# Shaping a minibinder for a Nocardiopsis I36 peptidase inhibitor

The target is a Nocardiopsis protein of peptidase inhibitor family I36.

Target sequence: MPPSPASRRTGASALLTAAALGSVLLCPLPASAAPAQHCVGDADGSDQECFATYDQAIDAAQDRVGHTLAEQERALSGSRTGTLTAANDVIIGTYFEHGNYGGASFTLYGDNTCQGGDDIEFWFTFPPEWQGIISSAQPWARCSLWLHAGPDGTGDRDGPYRENTPDIGGHMNDRTVSTTLG

Starting binder: QLKFTSDPEDVKKMIKLVRESKELEIEEYYKRGKELGLSNNEIQYIIAMAKADFSEEEIIEFLKSL

Structure prediction before any mutation:
């Protein structure tokens, strides 16, 4: 077991130091990214929130952009039946910890659709707990995705992934630091 | 982009799976959808639309419009 309650301690062995002098029976620290979480974030890096389930994270992403994924994809397919009144914000991609879309997930949204033709619209560096773990991915909003070994679209890269990709392969496995989308 | 060639009855089976299963992992939905002969992109859209309470007809018409 971790060093906490019965096991005795971290440097913040006294999570309750502000409330009780010297008390250390409580735990917690730190921090960390919760494993098996499902997160949503703005591609400009200004927002991130994590949830216990994939459905909660997708609901939150849909709240951020003001429409459902279904409405978005219907409108972006070129169909004359769907119209998004505030279609400036869109869900642009989802990245998964394990192959075949398993494990934890990270869903990005942005302020415009991808234009096609592989012109990059978004550069996003994953938070540290997400770096090096991405194994599958799903594009949304007409986006192609690239995965990069450095921040902000730098370093070795793989892609584009223009469709759901159940296995990003060995080249970028355990190496992904950032993604670009266009 | 997508060319819809799947049997509409398989789409309906997938919709039913999504609506009747308690929160399966996304990976399991894709496994079962592929066993029905659906493509990854069809499965992607069916999951999103079935969870948003679109009718079977609306979902099938959307897939045909891609």
């Amino acid at each position: 077991m971790p060093p906490s309650p019965a096991s005795r301690r971290t440097g913040a062995s006294a999570l309750l130091t502000a409330a009780a002098l010297g008390s250390v029976l409580l735990c917690p620290l730190p921090a960390s990214a919760a494993p098996a979480q499902h997160c949503v974030g703005d591609a400009d890096g200004s927002d991130q929130e994590c949830f216990a389930t994939y459905d909660q994270a997708i609901d939150a992403a849909q709240d951020r952009v003001g429409h459902t994924l279904a409405e978005q994809e219907r409108a972006l397919s070129g169909s004359r039946t769907g119209t998004l009144t505030a279609a400036n914000d869109v869900i642009i991609g989802t990245y998964f910890e394990h192959g075949n879309y398993g494990g934890a997930s990270f869903t990005l949204y942005g302020d415009n659709t991808c234009q096609g033709g592989d012109d990059i619209e978004f550069w996003f560096t994953f938070p540290p707990e997400w770096q090096g773990i991405i194994s599958s991915a799903q594009p949304w909003a007409r986006c192609s995705l690239w995965l990069h070994a450095g921040p902000d679209g730098t370093g070795d890269r793989d892609g584009p992934y223009r469709e759901n990709t159940p296995d990003i392969g060995g080249h970028m496995n355990d190496r992904t630091v950032s993604t670009t989308l266009g | 982009q997508l060319k819809f060639t799947s049997d509409p009855e398989d789409v309906k089976k997938m919709i039913k799976l999504v609506r009747e299963s308690k929160e399966l992992e996304i990976e399991e939905y894709y496994k079962r959808g592929k066993e029905l002969g659906l493509s990854n992109n069809e499965i992607q859209y069916i999951i999103a639309m079935a969870k948003a309470d679109f009718s079977e007809e609306e979902i099938i018409e959307f897939l045909k419009s891609l």

All structures and binding outcomes here are computed predictions, not measurements.

## The start of helix 3

Binder Gln44 lies against the target's Trp140 and hydrogen-bonds to its Asn164 and Pro139 backbone. What does Gln44Arg do?

Result: The mutant is a far better predicted binder and becomes the working design. Arginine keeps the same partners, so its contacts alone do not explain the gain. Elsewhere, binder Glu27 forms a backbone hydrogen bond with target Tyr101, and binder Ala52 meets target Thr68.

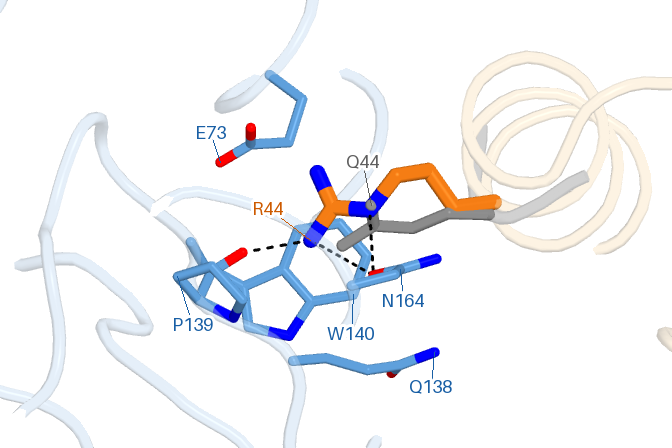
Gln44Arg near target Pro139, Trp140 and Asn164, with the old side chain gray, the new one orange and target residues blue. Here and below, any dashes link polar atoms that lie close in one sampled model; some don't hold up in repeat predictions, and the text doesn't count them.

Binder Asn40 now only grazes the target's Tyr101 and Asn164. How does Asn40Asp fare?

Result: Predicted binding improves, and Asp40 is carried forward. It hydrogen-bonds to target Tyr101, probably because a carboxylate is a good acceptor for the tyrosine hydroxyl.

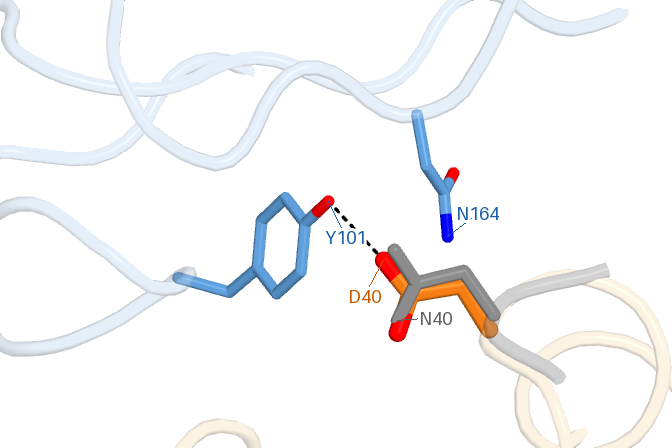
Asn40Asp beside target Tyr101 and Asn164.

Binder Arg44 still contacts the target's Pro139, Trp140 and Asn164. With Asp40 present, what follows from the reversal Arg44Gln?

Result: This is a poorer predicted binder, so arginine stays. Glutamine keeps those contacts and binder Asn41 bonds to target Asn164, but binder Tyr30 loses its bond there and binder Ala48 leaves target Leu69. Arginine may seat the whole interface better.

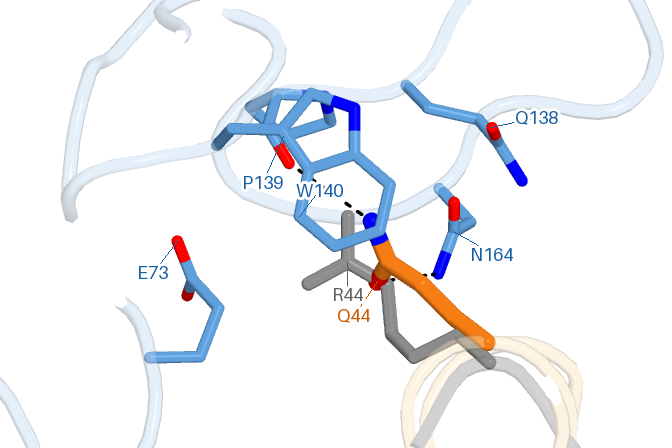
Arg44Gln near target Pro139, Trp140 and Asn164.

## Helix 2 and the far end of helix 3

Binder Glu27, in helix 2, rests against the target's Asn100 and Gly102 and shares a backbone hydrogen bond with its Tyr101. What happens with Glu27Gln?

Result: Predicted binding is about the same, and the mutation is not kept. Glutamine touches the same two residues but bonds to the backbone of target Gly99 instead of Tyr101. The negative charge seems dispensable.

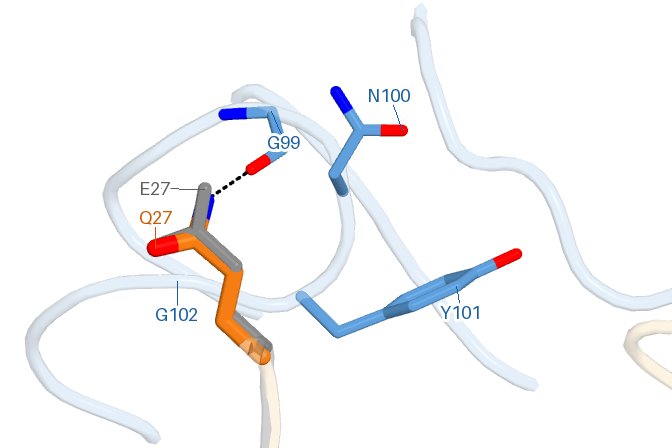
Glu27Gln beside the target loop from Gly99 to Gly102.

Binder Ala52, late in helix 3, touches target Thr68. What comes of Ala52Leu?

Result: A far poorer predicted binder emerges, and alanine stays. Leucine still touches Thr68 and binder Tyr45 gains a hydrogen bond to target Glu73, but binder Ile26, Tyr30 and Ala48 lose contact with target Phe96, Asn164 and Ala70, respectively. The added bulk probably shifts the binder.

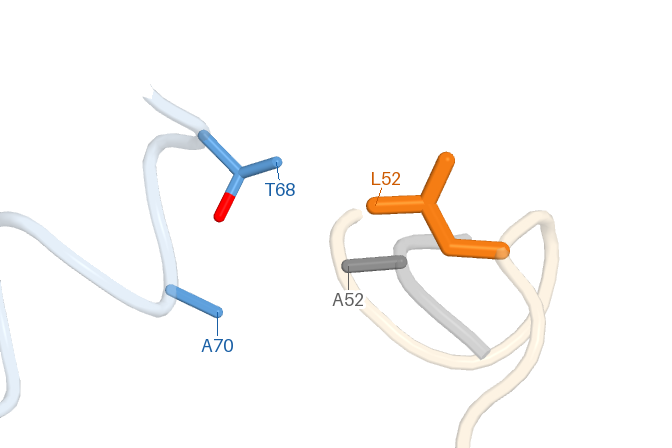
Ala52Leu near target Thr68 and Ala70.

Binder Tyr30, in helix 2, leans on target Tyr101 and hydrogen-bonds to target Gln138 and Asn164. Binder Lys51, in helix 3, forms a salt bridge with target Asp55. What about Tyr30Leu/Lys51Arg?

Result: The double mutant is a far poorer predicted binder and is dropped. It has no reliably predicted position on the target. Leucine lacks tyrosine's ring and hydroxyl while arginine retains lysine's charge, making position 30 the likelier cause, though neither mutation is tested alone.

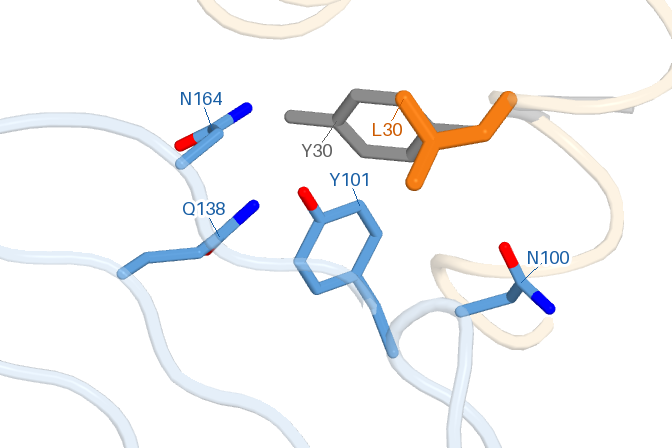
Tyr30Leu, overlaid on the earlier design's pose, near target Tyr101, Gln138 and Asn164.

## The middle of helix 3 and the chain's end

Binder Ala48 nestles against the target's Leu69 and Ala70. How does Ala48Ser compare?

Result: It is a poorer predicted binder and is set aside. Serine keeps Ala70 but loses Leu69, suggesting that a hydroxyl suits this nonpolar patch less well than a plain methyl group.

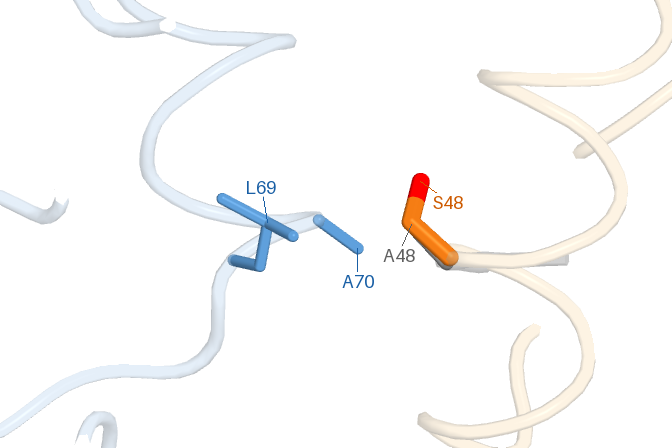
Ala48Ser against target Leu69 and Ala70.

The binder's last residue, Leu66, just brushes target Ser77. Does Leu66Ile make a difference?

Result: The prediction hardly moves, and leucine remains. Isoleucine makes equally faint contact, so side-chain branching probably matters little at this edge.

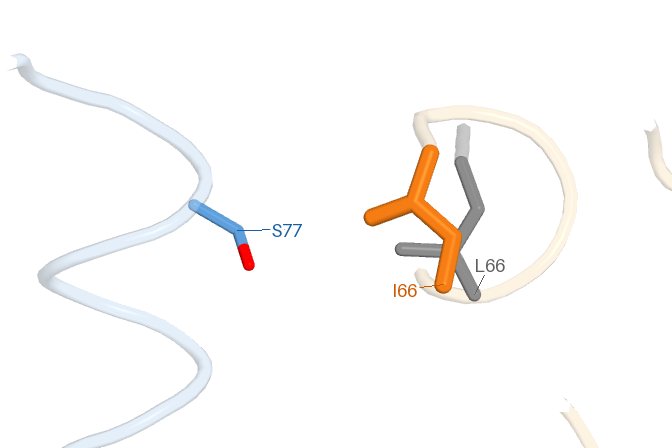
Leu66Ile near target Ser77.

Back at binder Ala48, facing target Leu69 and Ala70, what is the effect of Ala48Arg?

Result: This mutant is a far poorer predicted binder, with no dependable binding pose, and is discarded. Taken with serine, it suggests a snug nonpolar site with little room for a long, charged side chain.

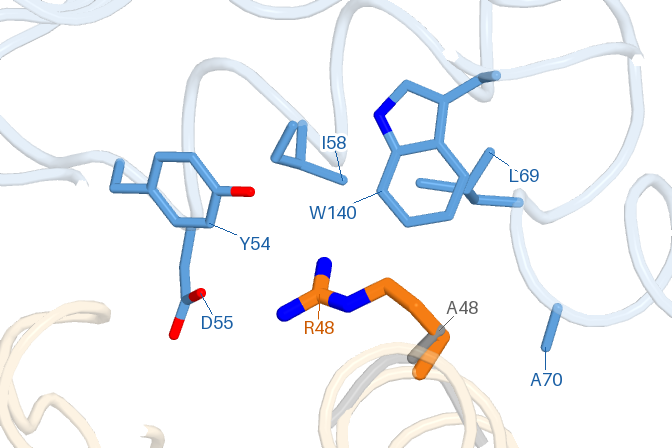
Ala48Arg among target Tyr54, Asp55, Ile58, Leu69, Ala70 and Trp140.

## Across helices 2 and 3

Binder Ile26, in helix 2, contacts the target's Tyr54 and Phe96, while binder Arg44 contacts its Pro139, Trp140 and Asn164. Where does Ile26Phe/Arg44Lys lead?

Result: The pair makes a poorer predicted binder and is not adopted. Phenylalanine also reaches target Tyr101, while lysine keeps its neighbors but drops the hydrogen bond to Asn164. Binder Ala48 loses target Leu69 and Ala70, which may outweigh gains such as a salt bridge from binder Glu58 to target Arg74. Either mutation could be responsible.

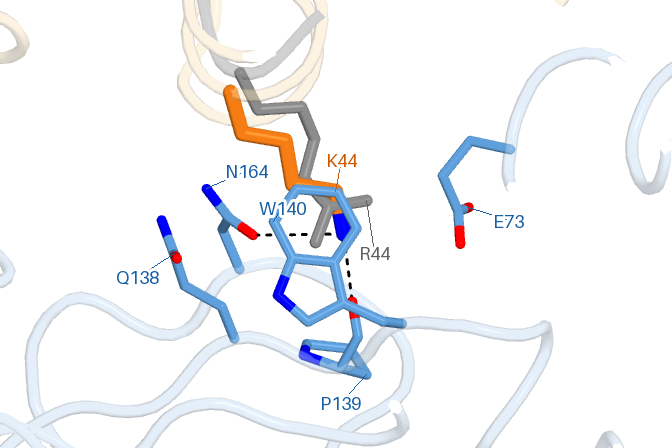
Arg44Lys near target Pro139, Trp140 and Asn164.

Binder Lys34, in helix 2, only skims target Asn100. What does Lys34Arg bring?

Result: The mutant is neither a better nor a poorer predicted binder, and lysine stays. Arginine hydrogen-bonds to Asn100, but binder Tyr30 loses its bond to target Asn164, so the changes may cancel.

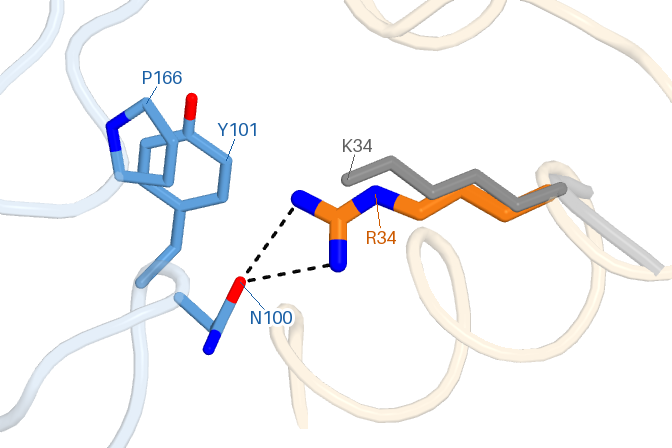
Lys34Arg near target Asn100, Tyr101 and Pro166.

Binder Arg44 hydrogen-bonds to target Pro139 and Asn164, and binder Ala52 touches target Thr68. How does Arg44Met/Ala52Glu turn out?

Result: It is a far poorer predicted binder, leaving the working design unchanged. Methionine lies against target Gln138, Trp140 and Asn164 but makes no hydrogen bonds. Glutamate touches target Thr68 and Ala70, binder Ala48 loses Ala70, and binder Glu23 nears the like-charged target Asp55. Both lost bonds and crowding at position 52 could contribute.

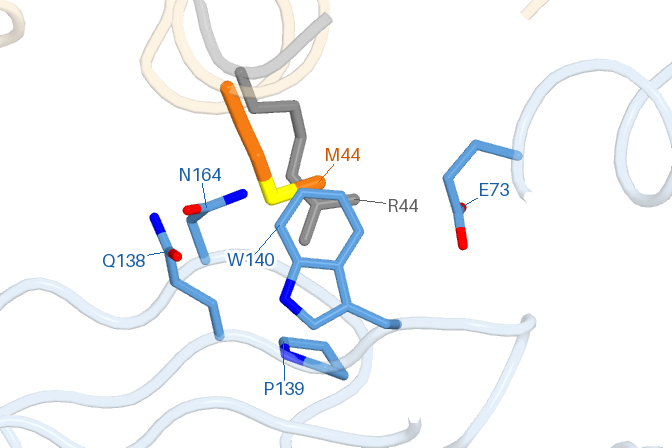
Arg44Met near target Gln138, Pro139, Trp140 and Asn164.

Binder Glu27 runs along target Asn100, Tyr101 and Gly102, and binder Met49, in helix 3, touches target Ala70. What should we expect from Glu27Asn/Met49Phe?

Result: This is a better predicted binder and takes over as the working design. Asparagine retains only Gly102, while phenylalanine spans target Ala70 and Arg74, and binder Phe62 gains contact with target Glu73. Binder Asn41 now hydrogen-bonds to target Asn164 in place of binder Tyr30 and Arg44. The ring's broader coverage may explain the gain, but the mutations are not separated.

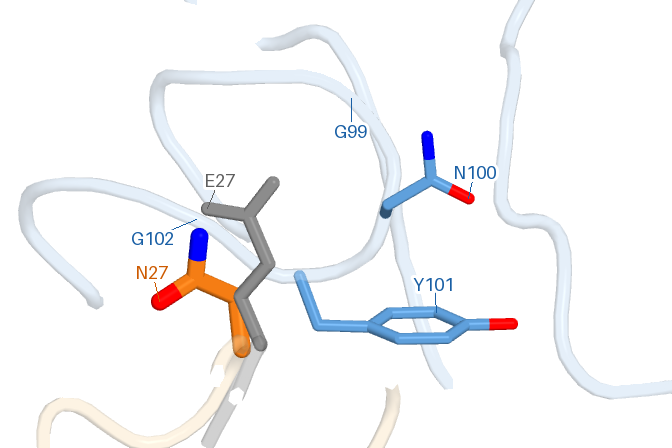
Glu27Asn beside the target loop from Gly99 to Gly102.

Binder Ile26 sits against target Tyr54 and Phe96, and binder Asn41, in helix 3, bonds to target Asn164. What happens with Ile26Met/Asn41Gln?

Result: Predicted binding is essentially unchanged, and neither mutation is kept. Methionine adds target Tyr101, whereas glutamine finds no lasting partner. Binder Tyr30 and Arg44 regain their bonds to Asn164, which may compensate.

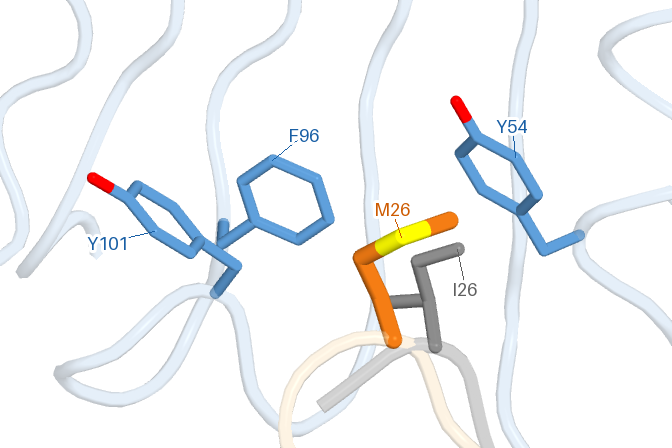
Ile26Met among target Tyr54, Phe96 and Tyr101.

Binder Arg44 bonds to the target's Pro139 backbone and touches its Trp140 and Asn164, while binder Phe49 covers target Ala70 and Arg74. What does Arg44His/Phe49Gln do?

Result: The outcome is a far poorer predicted binder, which is not kept. Histidine hydrogen-bonds to Pro139 and Asn164, and glutamine to Arg74 and the Ala70 backbone, yet binder Ala48 loses target Leu69 and binder Asn41 loses Asn164. The new bonds may not repay the loss of arginine's reach or phenylalanine's nonpolar surface, and the blame cannot be apportioned.

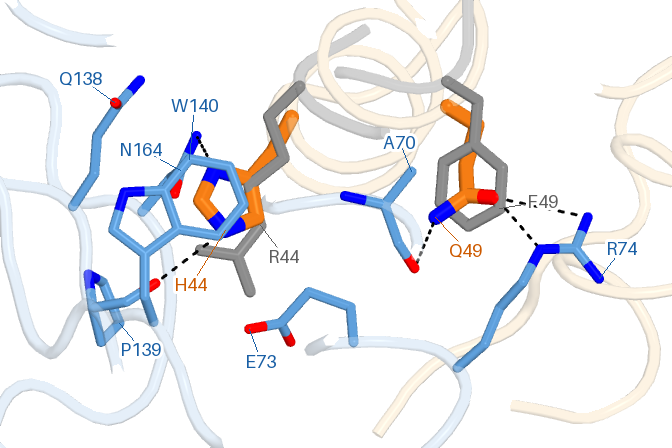
Arg44His/Phe49Gln near target Ala70, Arg74, Pro139, Trp140 and Asn164.

## The whole interface

The best design carries Glu27Asn/Asn40Asp/Gln44Arg/Met49Phe. It is a far better predicted binder than the starting design, and its interface is modelled with confidence.

Final binder: QLKFTSDPEDVKKMIKLVRESKELEINEYYKRGKELGLSDNEIRYIIAFAKADFSEEEIIEFLKSL

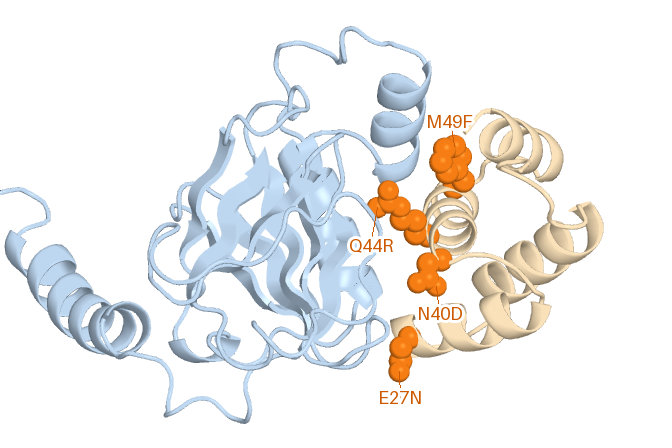
The final complex, with the target pale blue, the binder pale orange and side chains that differ from the start as orange spheres.

The predictions favor a binder whose helix 3 carries the interface, with arginine at position 44 against target Pro139 and Trp140, and aspartate at 40 bonding to target Tyr101. Facing the target's Thr68 to Ala70, they favor alanine at binder positions 48 and 52. Phenylalanine at 49 appears to suit target Ala70 and Arg74, although it is tested only together with Asn27.

The favored design also retains Tyr30 against target Tyr101 and Gln138, a nonpolar residue at 26 against target Tyr54 and Phe96, and Lys51 paired with target Asp55. Binder Tyr45, Phe54 and Phe62, never varied, cover the target helix around Glu73 and Arg74. Positions 27, 34 and 66 tolerate conservative swaps.

The predictions argue against bulk at 48 or 52, polarity at 48, replacing Arg44, and changing Tyr30 and Lys51 together. They favor preserving the close fit of helix 3 over simply adding hydrogen bonds.